Fitting a helical minibinder to a thioredoxin

How can a small helical protein grip a surface made largely of loops? This site, on a thiol-disulfide isomerase/thioredoxin from Pseudomonadota, mixes tryptophan, methionine and proline side chains with charged residues and exposed backbone. A binder has to cover the nonpolar parts while making up for the water it strips from the polar ones.

The target sequence is: MAAAWRGGPLPALHLATLDGGRVHLPHDFSGRPLLVNVWASWCPPCIEEMPELDRFAREQGTEGVQVLGLALDEPDAVRAFLERVPVRYPLAIDAPGPADAGVRLGNPRGMLPYSVLVSADGRLLKQKIGPFEPGEIDRWAGP

The starting binder, 64 residues long, is: DKKKKFEKAKKEFKEAAKKYKNGEISDKEWKKVYDKFYKFFLEENYEFYYTFSGILAAIVKIMQ

Computed backbone of the complex, before any changes:
């Protein structure tokens, strides 16, 4: 089992979505940079930064950085949470564990929140453990 | 020794998670417990077989 490393290609990840579908990383997001934010509904700093992530995602439009939320959580818990704290960016889900998608994205310790920046051609550019401060995302994920 | 220390921290977190689910502590109090365990886990350099997210999710799931 290979985890991503900075500068290397992302492993192919096949993740469930809340509507019963799937997303394929990095393939489905090719052509534009991608910020993947790994979180959980029981993670207070994850929740606290979600409005800022939503703002960033909306400001990127159709040509900027794409945002994907990756919940290490139960689907019903995520659905219930989103009824109270909706976000516009797409979400995927995985079961937490020693080989979960967060670990495969380069977070072997599983600390949350965890974010990665993925290049348009599917390479890991940046990693961040811990929440973004207001305005930090724009500098971190920007040119 | 690391195992003993880790099990003690895990037990403390589990007790707090139960209280939070039952409405016995506030969101703010829960955040403090989360941050304390986060710092503990970060500072102790735990091995790859134990992920922060995996342990916490398992504890939360068991407590419903």
């Amino acid at each position: 089992m290979a985890a991503a490393w900075r500068g290397g290609p992302l492993p192919a990840l096949h993740l469930a979505t809340l509507d019963g579908g799937r997303v394929h990383l990095p393939h489905d997001f090719s052509g534009r940079p991608l910020l993947v934010n790994v979180w959980a509904s029981w993670c207070p700093p994850c929740i606290e930064e979600m409005p800022e992530l939503d703002r960033f995602a909306r400001e990127q439009g159709t040509e900027g950085v794409q945002v994907l939320g990756l919940a290490l959580d139960e689907p019903d818990a995520v659905r219930a949470f989103l009824e109270r704290v909706p976000v516009r960016y797409p979400l995927a889900i995985d079961a937490p564990g020693p080989a979960d998608a967060g670990v495969r994205l380069g977070n072997p310790r599983g600390m949350l929140p965890y974010s990665v920046l993925v290049s348009a051609d599917g390479r890991l550019l940046k990693q961040k453990i811990g929440p973004f401060e207001p305005g930090e995302i724009d500098r971190w994920a920007g040119p | 020794d690391k195992k003993k220390k880790f099990e003690k921290a895990k037990k403390e977190f589990k007790e707090a998670a139960k209280k939070y689910k039952n409405g016995e502590i506030s969101d703010k109090e829960w955040k403090k417990v989360y941050d304390k365990f986060y710092k503990f886990f970060l500072e102790e350099n735990y091995e790859f077989y134990y992920t922060f997210s995996g342990i916490l999710a398992a504890i939360v799931k068991i407590m419903q």

Every structure here is modelled, and each effect on binding comes from a calculation rather than an experiment.

At the start, the binder's second helix runs from the target's Trp42-Cys43-Pro44-Pro45 segment to its Arg109 and Met111. The third helix meets target Trp42, Pro96 and the loop around Gly110. Each mutant is made from and compared with the current lead, initially this starting design.

What does W30M, in the second helix, do? Predicted affinity falls. Binder Trp30 hydrogen-bonds to the backbone of target Trp42, and methionine has no side-chain donor to replace the indole NH. That loss is a plausible cause, although the mutant cannot be placed reliably on the target.

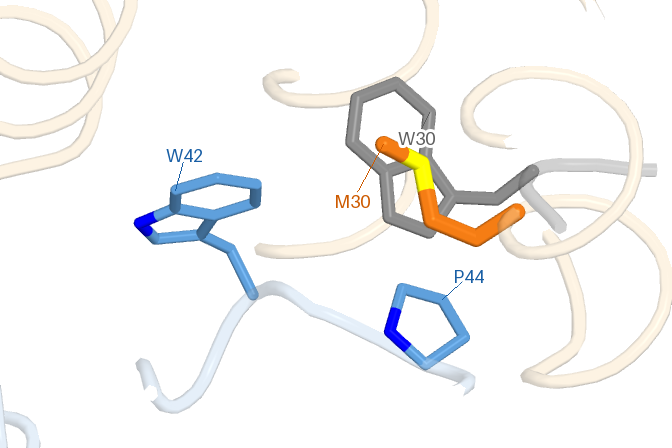
W30M is shown with the old side chain in gray, the new one in orange, and target Trp42 and Pro44 in blue. Here and below, any dashes link polar atoms that lie close in one sampled model; the text goes by what most predictions agree on, which may be fewer bonds.

How does Y34I/N45Y/T51E fare? It comes out behind in the prediction, with no dependable bound structure. Binder Tyr34 lies against target Trp42 through Pro45 and hydrogen-bonds to the backbone of Leu112, while Thr51 and, marginally, Asn45 in the binder's loop touch target Arg109. Losing the ring may matter, but the effects of the three edits cannot be separated.

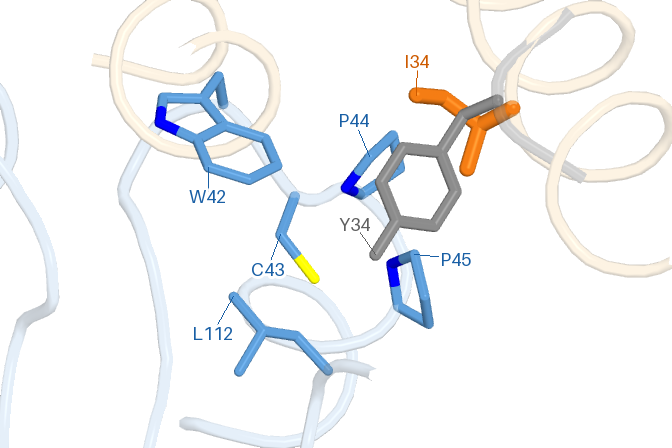
Y34I is overlaid on the earlier pose beside target Trp42, Cys43, Pro44, Pro45 and Leu112.

What happens with W30K? The mutant is predicted to bind worse, and its position is uncertain. Lysine could in principle donate a hydrogen bond to the backbone of target Trp42, as tryptophan does. Taken with the methionine result, this suggests that a flexible chain is a poor substitute for a donor held on a rigid ring.

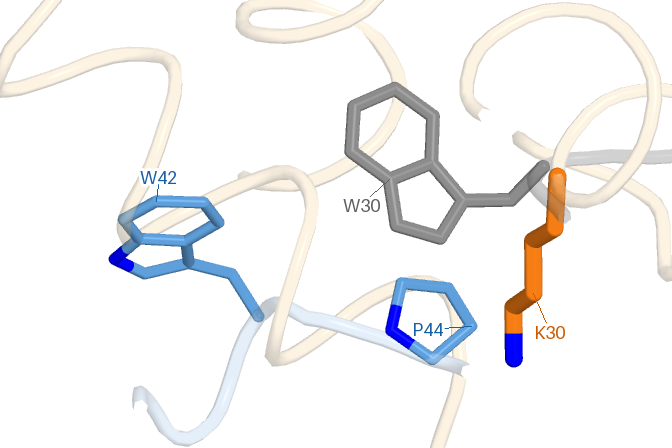
W30K is overlaid on the earlier pose near target Trp42 and Pro44.

Where does K31N/Y34F/L56F land? It underperforms in silico. The edits shorten binder Lys31, which rests on target Pro44, remove the hydroxyl that binder Tyr34 offers target Leu112, and enlarge binder Leu56 beside target Trp42. Without a trustworthy model of the complex, no single change can be blamed.

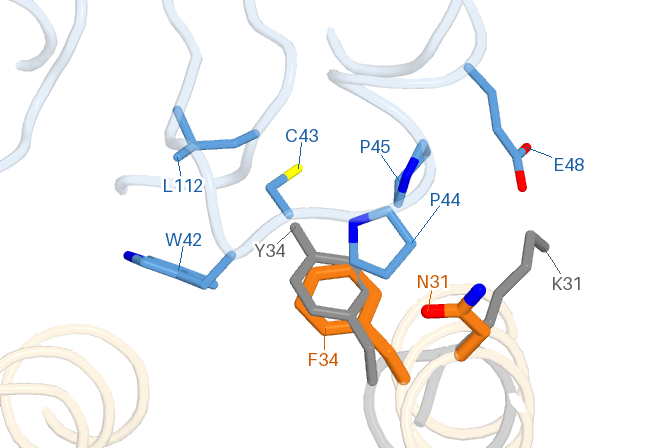
Y34F and K31N appear with target Trp42, Cys43, Pro44, Pro45, Glu48 and Leu112.

What does Y34V do by itself? The mutant is less likely to bind, by the model, and finds no clear placement. Valine is short and branches next to the backbone, so it probably cannot span the stretch from target Trp42 to Pro45 that tyrosine covers.

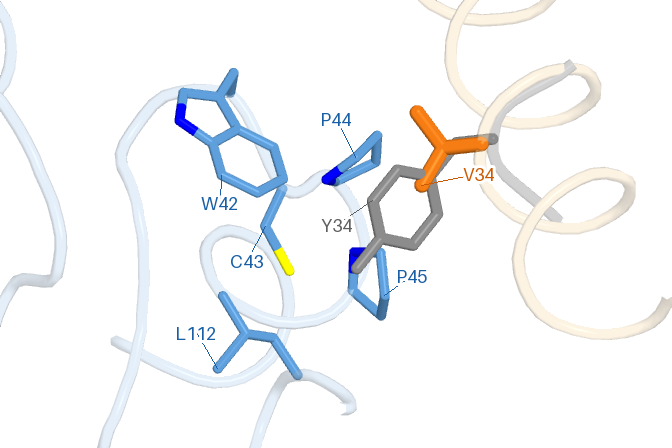
Y34V is superimposed on the earlier pose with target Trp42, Cys43, Pro44, Pro45 and Leu112.

And what of Y34T? Predicted affinity falls, with the bound arrangement unresolved. Threonine keeps a hydroxyl, but on a side chain the size of valine. It presumably neither reaches the backbone of target Leu112 nor replaces the ring against the target's prolines.

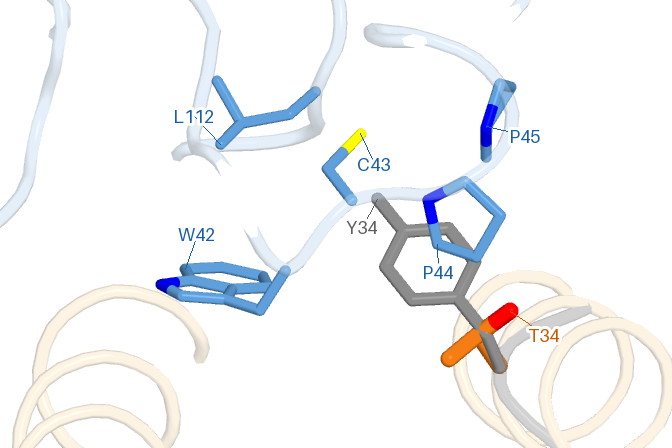
Y34T is superimposed on the earlier pose with target Trp42, Cys43, Pro44, Pro45 and Leu112.

How does F52I, at the start of the third helix, compare? It is predicted to bind worse. Binder Phe52 lies against target Gly110 and Met111, and its backbone hydrogen-bonds to that of Arg109. Isoleucine's branch near the main chain may disturb this close approach, though the modelled complex is too uncertain to show it.

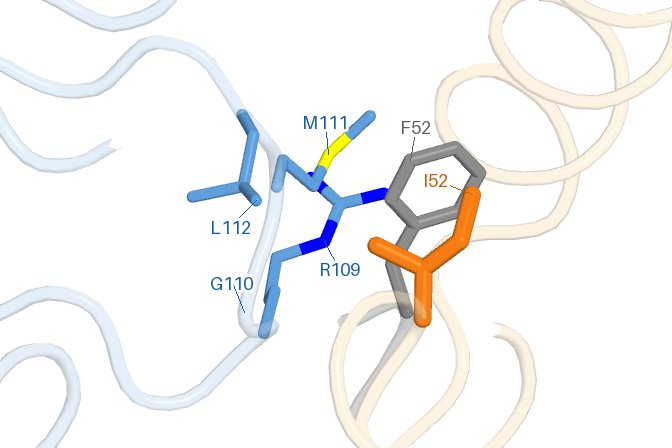
F52I is shown with target Arg109, Gly110, Met111 and Leu112.

What follows from Y38D/F41V/S53G? The mutant comes out behind in the prediction and has no convincing binding mode. In the current lead, Tyr38 and Phe41 cover target Met111, Phe41 also engages target Arg109, and Ser53 grazes target Pro96, Asp100 and Gly110. A charge beside methionine, lost aromatic surface and a helix-loosening glycine could each contribute.

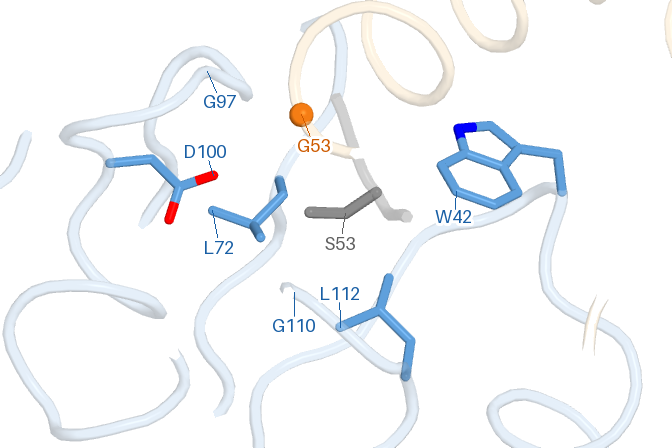
S53G is overlaid on the earlier pose among target Trp42, Leu72, Gly97, Asp100, Gly110 and Leu112.

What is the effect of Y46W/A57V/V60L? Predicted affinity is about level, so the current lead stays. Binder Val57 touches target Pro96 as alanine does, and Leu60 meets target Asp73, Glu74 and Pro96 in place of Trp42. Target Arg109 loses a faint contact with binder position 46 and its hydrogen bond to the backbone of binder Leu42. Gains and losses may cancel.

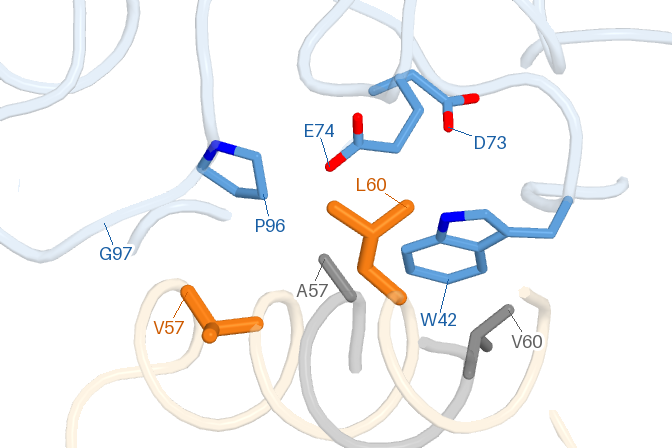
V60L and A57V appear with target Trp42, Asp73, Glu74, Pro96 and Gly97.

How does K31D/Y34L/K61R perform? It underperforms in silico, and its contacts cannot be assigned. Leucine removes the flat ring from the target's Trp42 to Pro45 segment, and aspartate reverses the binder's charge beside target Pro44, near the acidic Glu48. Either seems a likelier cause than replacing binder Lys61, which has no lasting contact with the target.

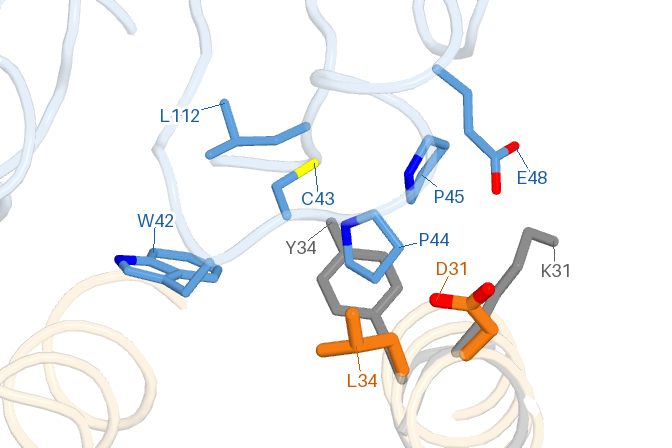
Y34L and K31D are overlaid on the earlier pose with target Trp42, Cys43, Pro44, Pro45, Glu48 and Leu112.

What comes of Y34F/L42E/Y49P? This mutant is predicted to bind better and becomes the current lead. Binder Phe34 still covers target Trp42 through Pro45 without the hydrogen bond to Leu112, so the hydroxyl is dispensable here. Binder Glu42 only brushes target Arg109 and Met111, giving up a backbone hydrogen bond to the arginine, and Pro49 in the binder's loop makes no consistent contact.

These contacts do not explain the gain. Proline might stiffen the loop, but no edit is isolated, and Y34F also occurs in the unfavorable K31N/Y34F/L56F.

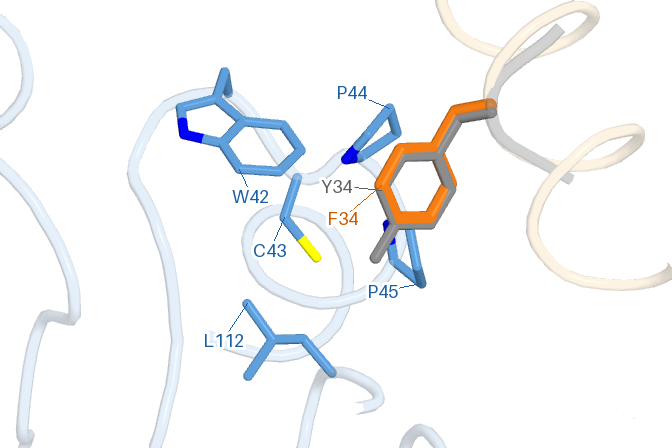
Y34F is shown against target Trp42, Cys43, Pro44, Pro45 and Leu112.

What does W30V/E42W/F48Y do to this design? Predicted affinity falls sharply, and no reliable complex emerges. Valine is unlikely to reproduce binder Trp30's contact with target Pro44, and its side chain cannot hydrogen-bond to target Trp42. Binder Glu42 and Phe48 touch the target only lightly, the latter at Pro98. The earlier single edits cast suspicion on W30V, although added bulk at the other positions may contribute.

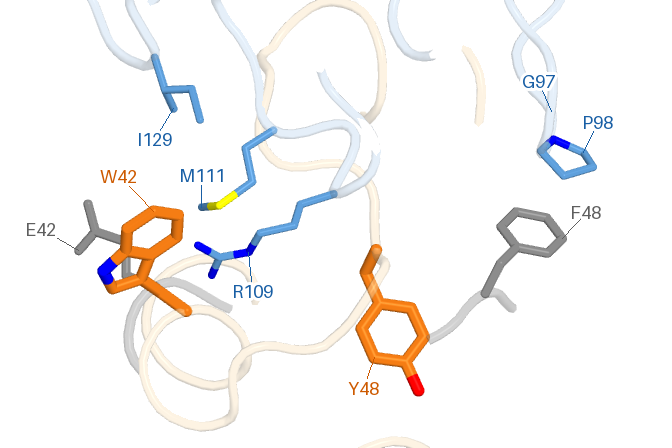
E42W and F48Y are overlaid on the earlier pose with target Gly97, Pro98, Arg109, Met111 and Ile129.

How does V60T, in the third helix, turn out? It comes out ahead in the prediction and is carried forward. In the design it is made from, binder Val60 contacts target Glu74 and Pro96, whereas Thr60 contacts Asp73 and Pro96. Threonine keeps valine's shape while trading a methyl for a hydroxyl, which probably suits a spot where proline borders acidic residues.

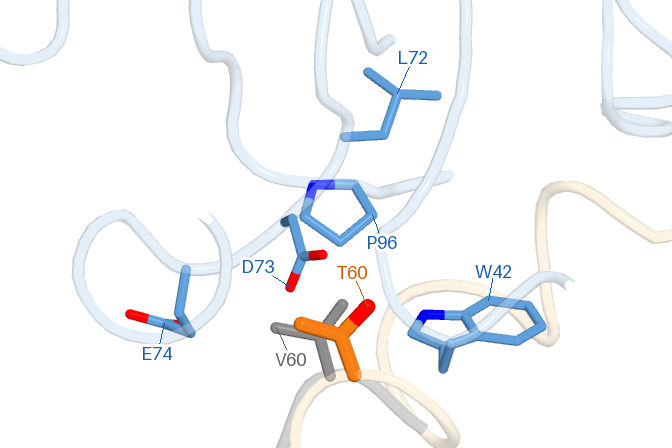
V60T is shown with target Trp42, Leu72, Asp73, Glu74 and Pro96.

What happens with F34L? The mutant is far less likely to bind, by the model, and has no well-defined position. Leucine is hydrophobic but lacks the flat face that binder Phe34 lays on target Trp42 through Pro45. Aromatic rings stack well on prolines, and every nonaromatic replacement here accompanies a poorer prediction, so the ring itself appears important.

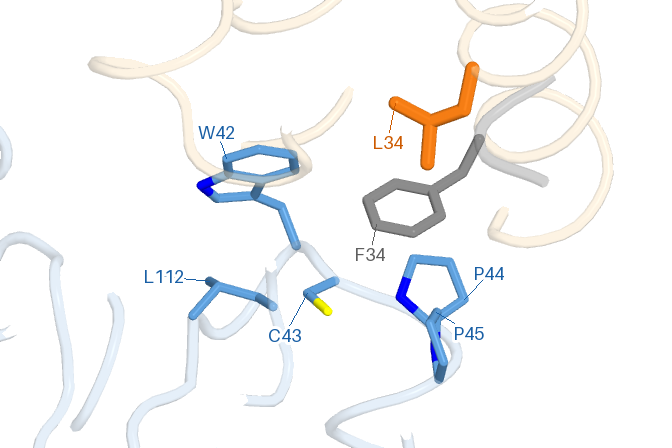
F34L is shown beside target Trp42, Cys43, Pro44, Pro45 and Leu112.

What about Y38W, one turn along the second helix? Predicted affinity rises, and the edit joins the current lead. Binder Tyr38 rests on target Met111 and Leu112. Trp38 keeps the Met111 contact, extends to target Ile129 and Gly130, and hydrogen-bonds to the backbone of Leu112. The indole seems to help by combining a broader surface with a well-placed donor.

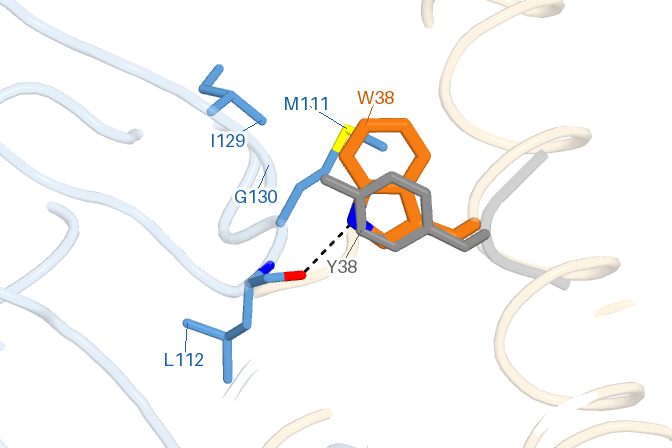
Y38W appears with target Met111, Leu112, Ile129 and Gly130.

How does G54M fare? It is predicted to bind worse. Unlike glycine, binder Met54 reaches the target, at Gly97 and Pro98, and binder Phe41 and Glu42 gain contacts around target Arg109 and Met111. However, binder Phe34 leaves target Trp42, binder Phe52 leaves target Gly110, and binder Ser53 loses its hydrogen bond to the backbone of target Pro108. The new side chain may shift the binder away from more valuable interactions.

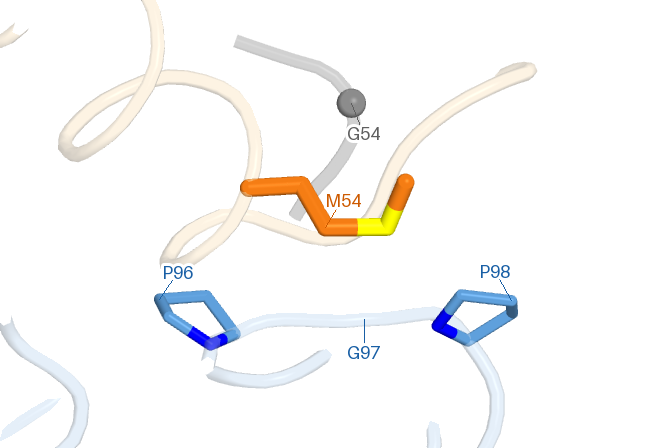
G54M is shown with target Pro96, Gly97 and Pro98, the old binder overlaid on the new pose.

What does L56F do alone? It comes out far behind in the prediction. Phenylalanine contacts target Trp42, as leucine does, and binder Tyr20 joins it there, while binder Phe41 and Glu44 pick up target Arg109. Yet binder Phe52 loses target Gly110, and binder Ser53 loses hydrogen bonds to the backbone of target Pro108 and Arg109. The larger ring plausibly pries the third helix from that loop, and it may also have burdened K31N/Y34F/L56F.

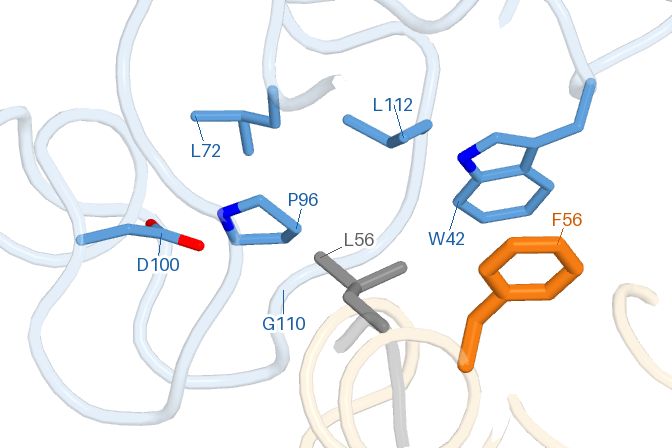
L56F is shown among target Trp42, Leu72, Pro96, Asp100, Gly110 and Leu112.

Where does F52L/L56N/Q64R land? It outperforms the current lead in silico and replaces it. Binder Leu52 gives up phenylalanine's contact with target Trp42 but keeps Gly110, Met111 and the backbone hydrogen bond with Arg109. Unlike isoleucine, it branches away from the main chain. Binder Asn56, close to leucine in shape, stays against target Trp42 and adds a hydrogen bond to the backbone of Gly110. Binder Arg64 turns glutamine's simple contact with target Glu74 into a salt bridge.

Elsewhere, binder Trp38 exchanges target Ile129 and Gly130 for packing against Trp42 and Leu112, binder Phe41 gains target Arg109, and binder Ser53 loses its bond to target Pro108. The new polar pairings are a reasonable explanation, but the gain belongs to the three edits together.

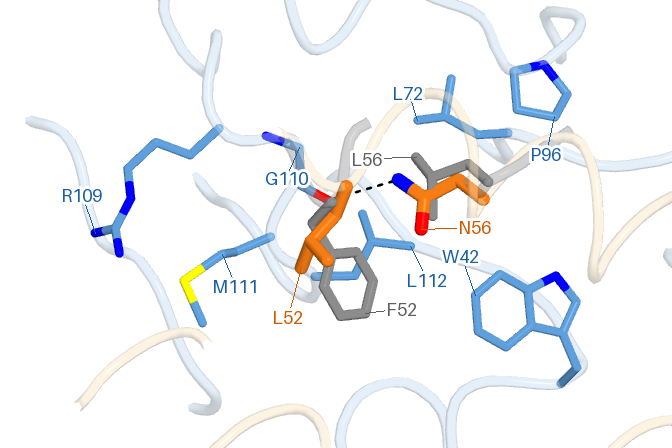
F52L and L56N appear with target Trp42, Leu72, Pro96, Arg109, Gly110, Met111 and Leu112.

The best design overall carries Y34F/Y38W/L42E/Y49P/F52L/L56N/V60T/Q64R. It is predicted to bind far better than the start, and its interface is modelled with confidence.

Its sequence is: DKKKKFEKAKKEFKEAAKKYKNGEISDKEWKKVFDKFWKFFEEENYEFPYTLSGINAAITKIMR

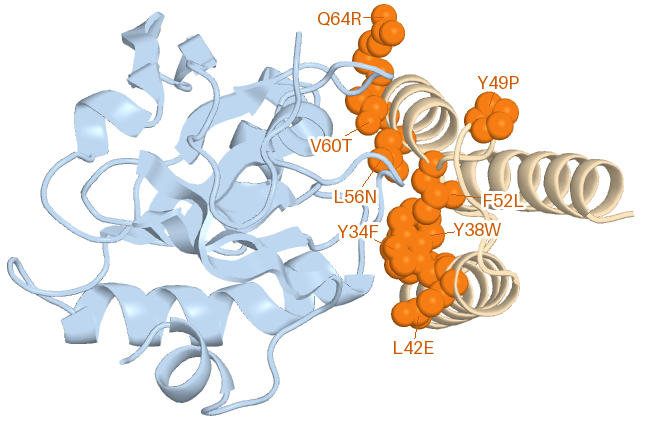
The whole final complex shows the target in pale blue and the binder in pale orange, with side chains that differ from the start as orange spheres.

What, then, does this target want? The predictions favor a row of aromatic residues on the binder's second helix. Trp30 bonds to the backbone of target Trp42, Phe34 covers target Trp42 through Pro45, and Trp38 lies on target Met111 while bonding to the backbone of Leu112. Binder Phe41 continues the row against target Arg109 and Met111.

On the third helix, the predictions favor moderately sized side chains that are polar where the target offers a partner. Binder Leu52 sits against the target's Arg109 to Met111 loop, Asn56 bonds to the backbone of target Gly110, and Thr60 bonds in the final model to target Trp42, which binder Ile59 and Met63 also help to cover. Binder Lys31 and Arg64 pair with target Glu48 and Glu74, although neither charge is tested alone.

The changes to avoid, by the model, are flexible or small replacements for binder Trp30, nonaromatic residues at 34, isoleucine at 52, and extra bulk such as methionine at 54 or phenylalanine at 56. Added contacts appear to be a poor trade when they unsettle the binder's fit around target Trp42 and the loop from Pro108 to Leu112.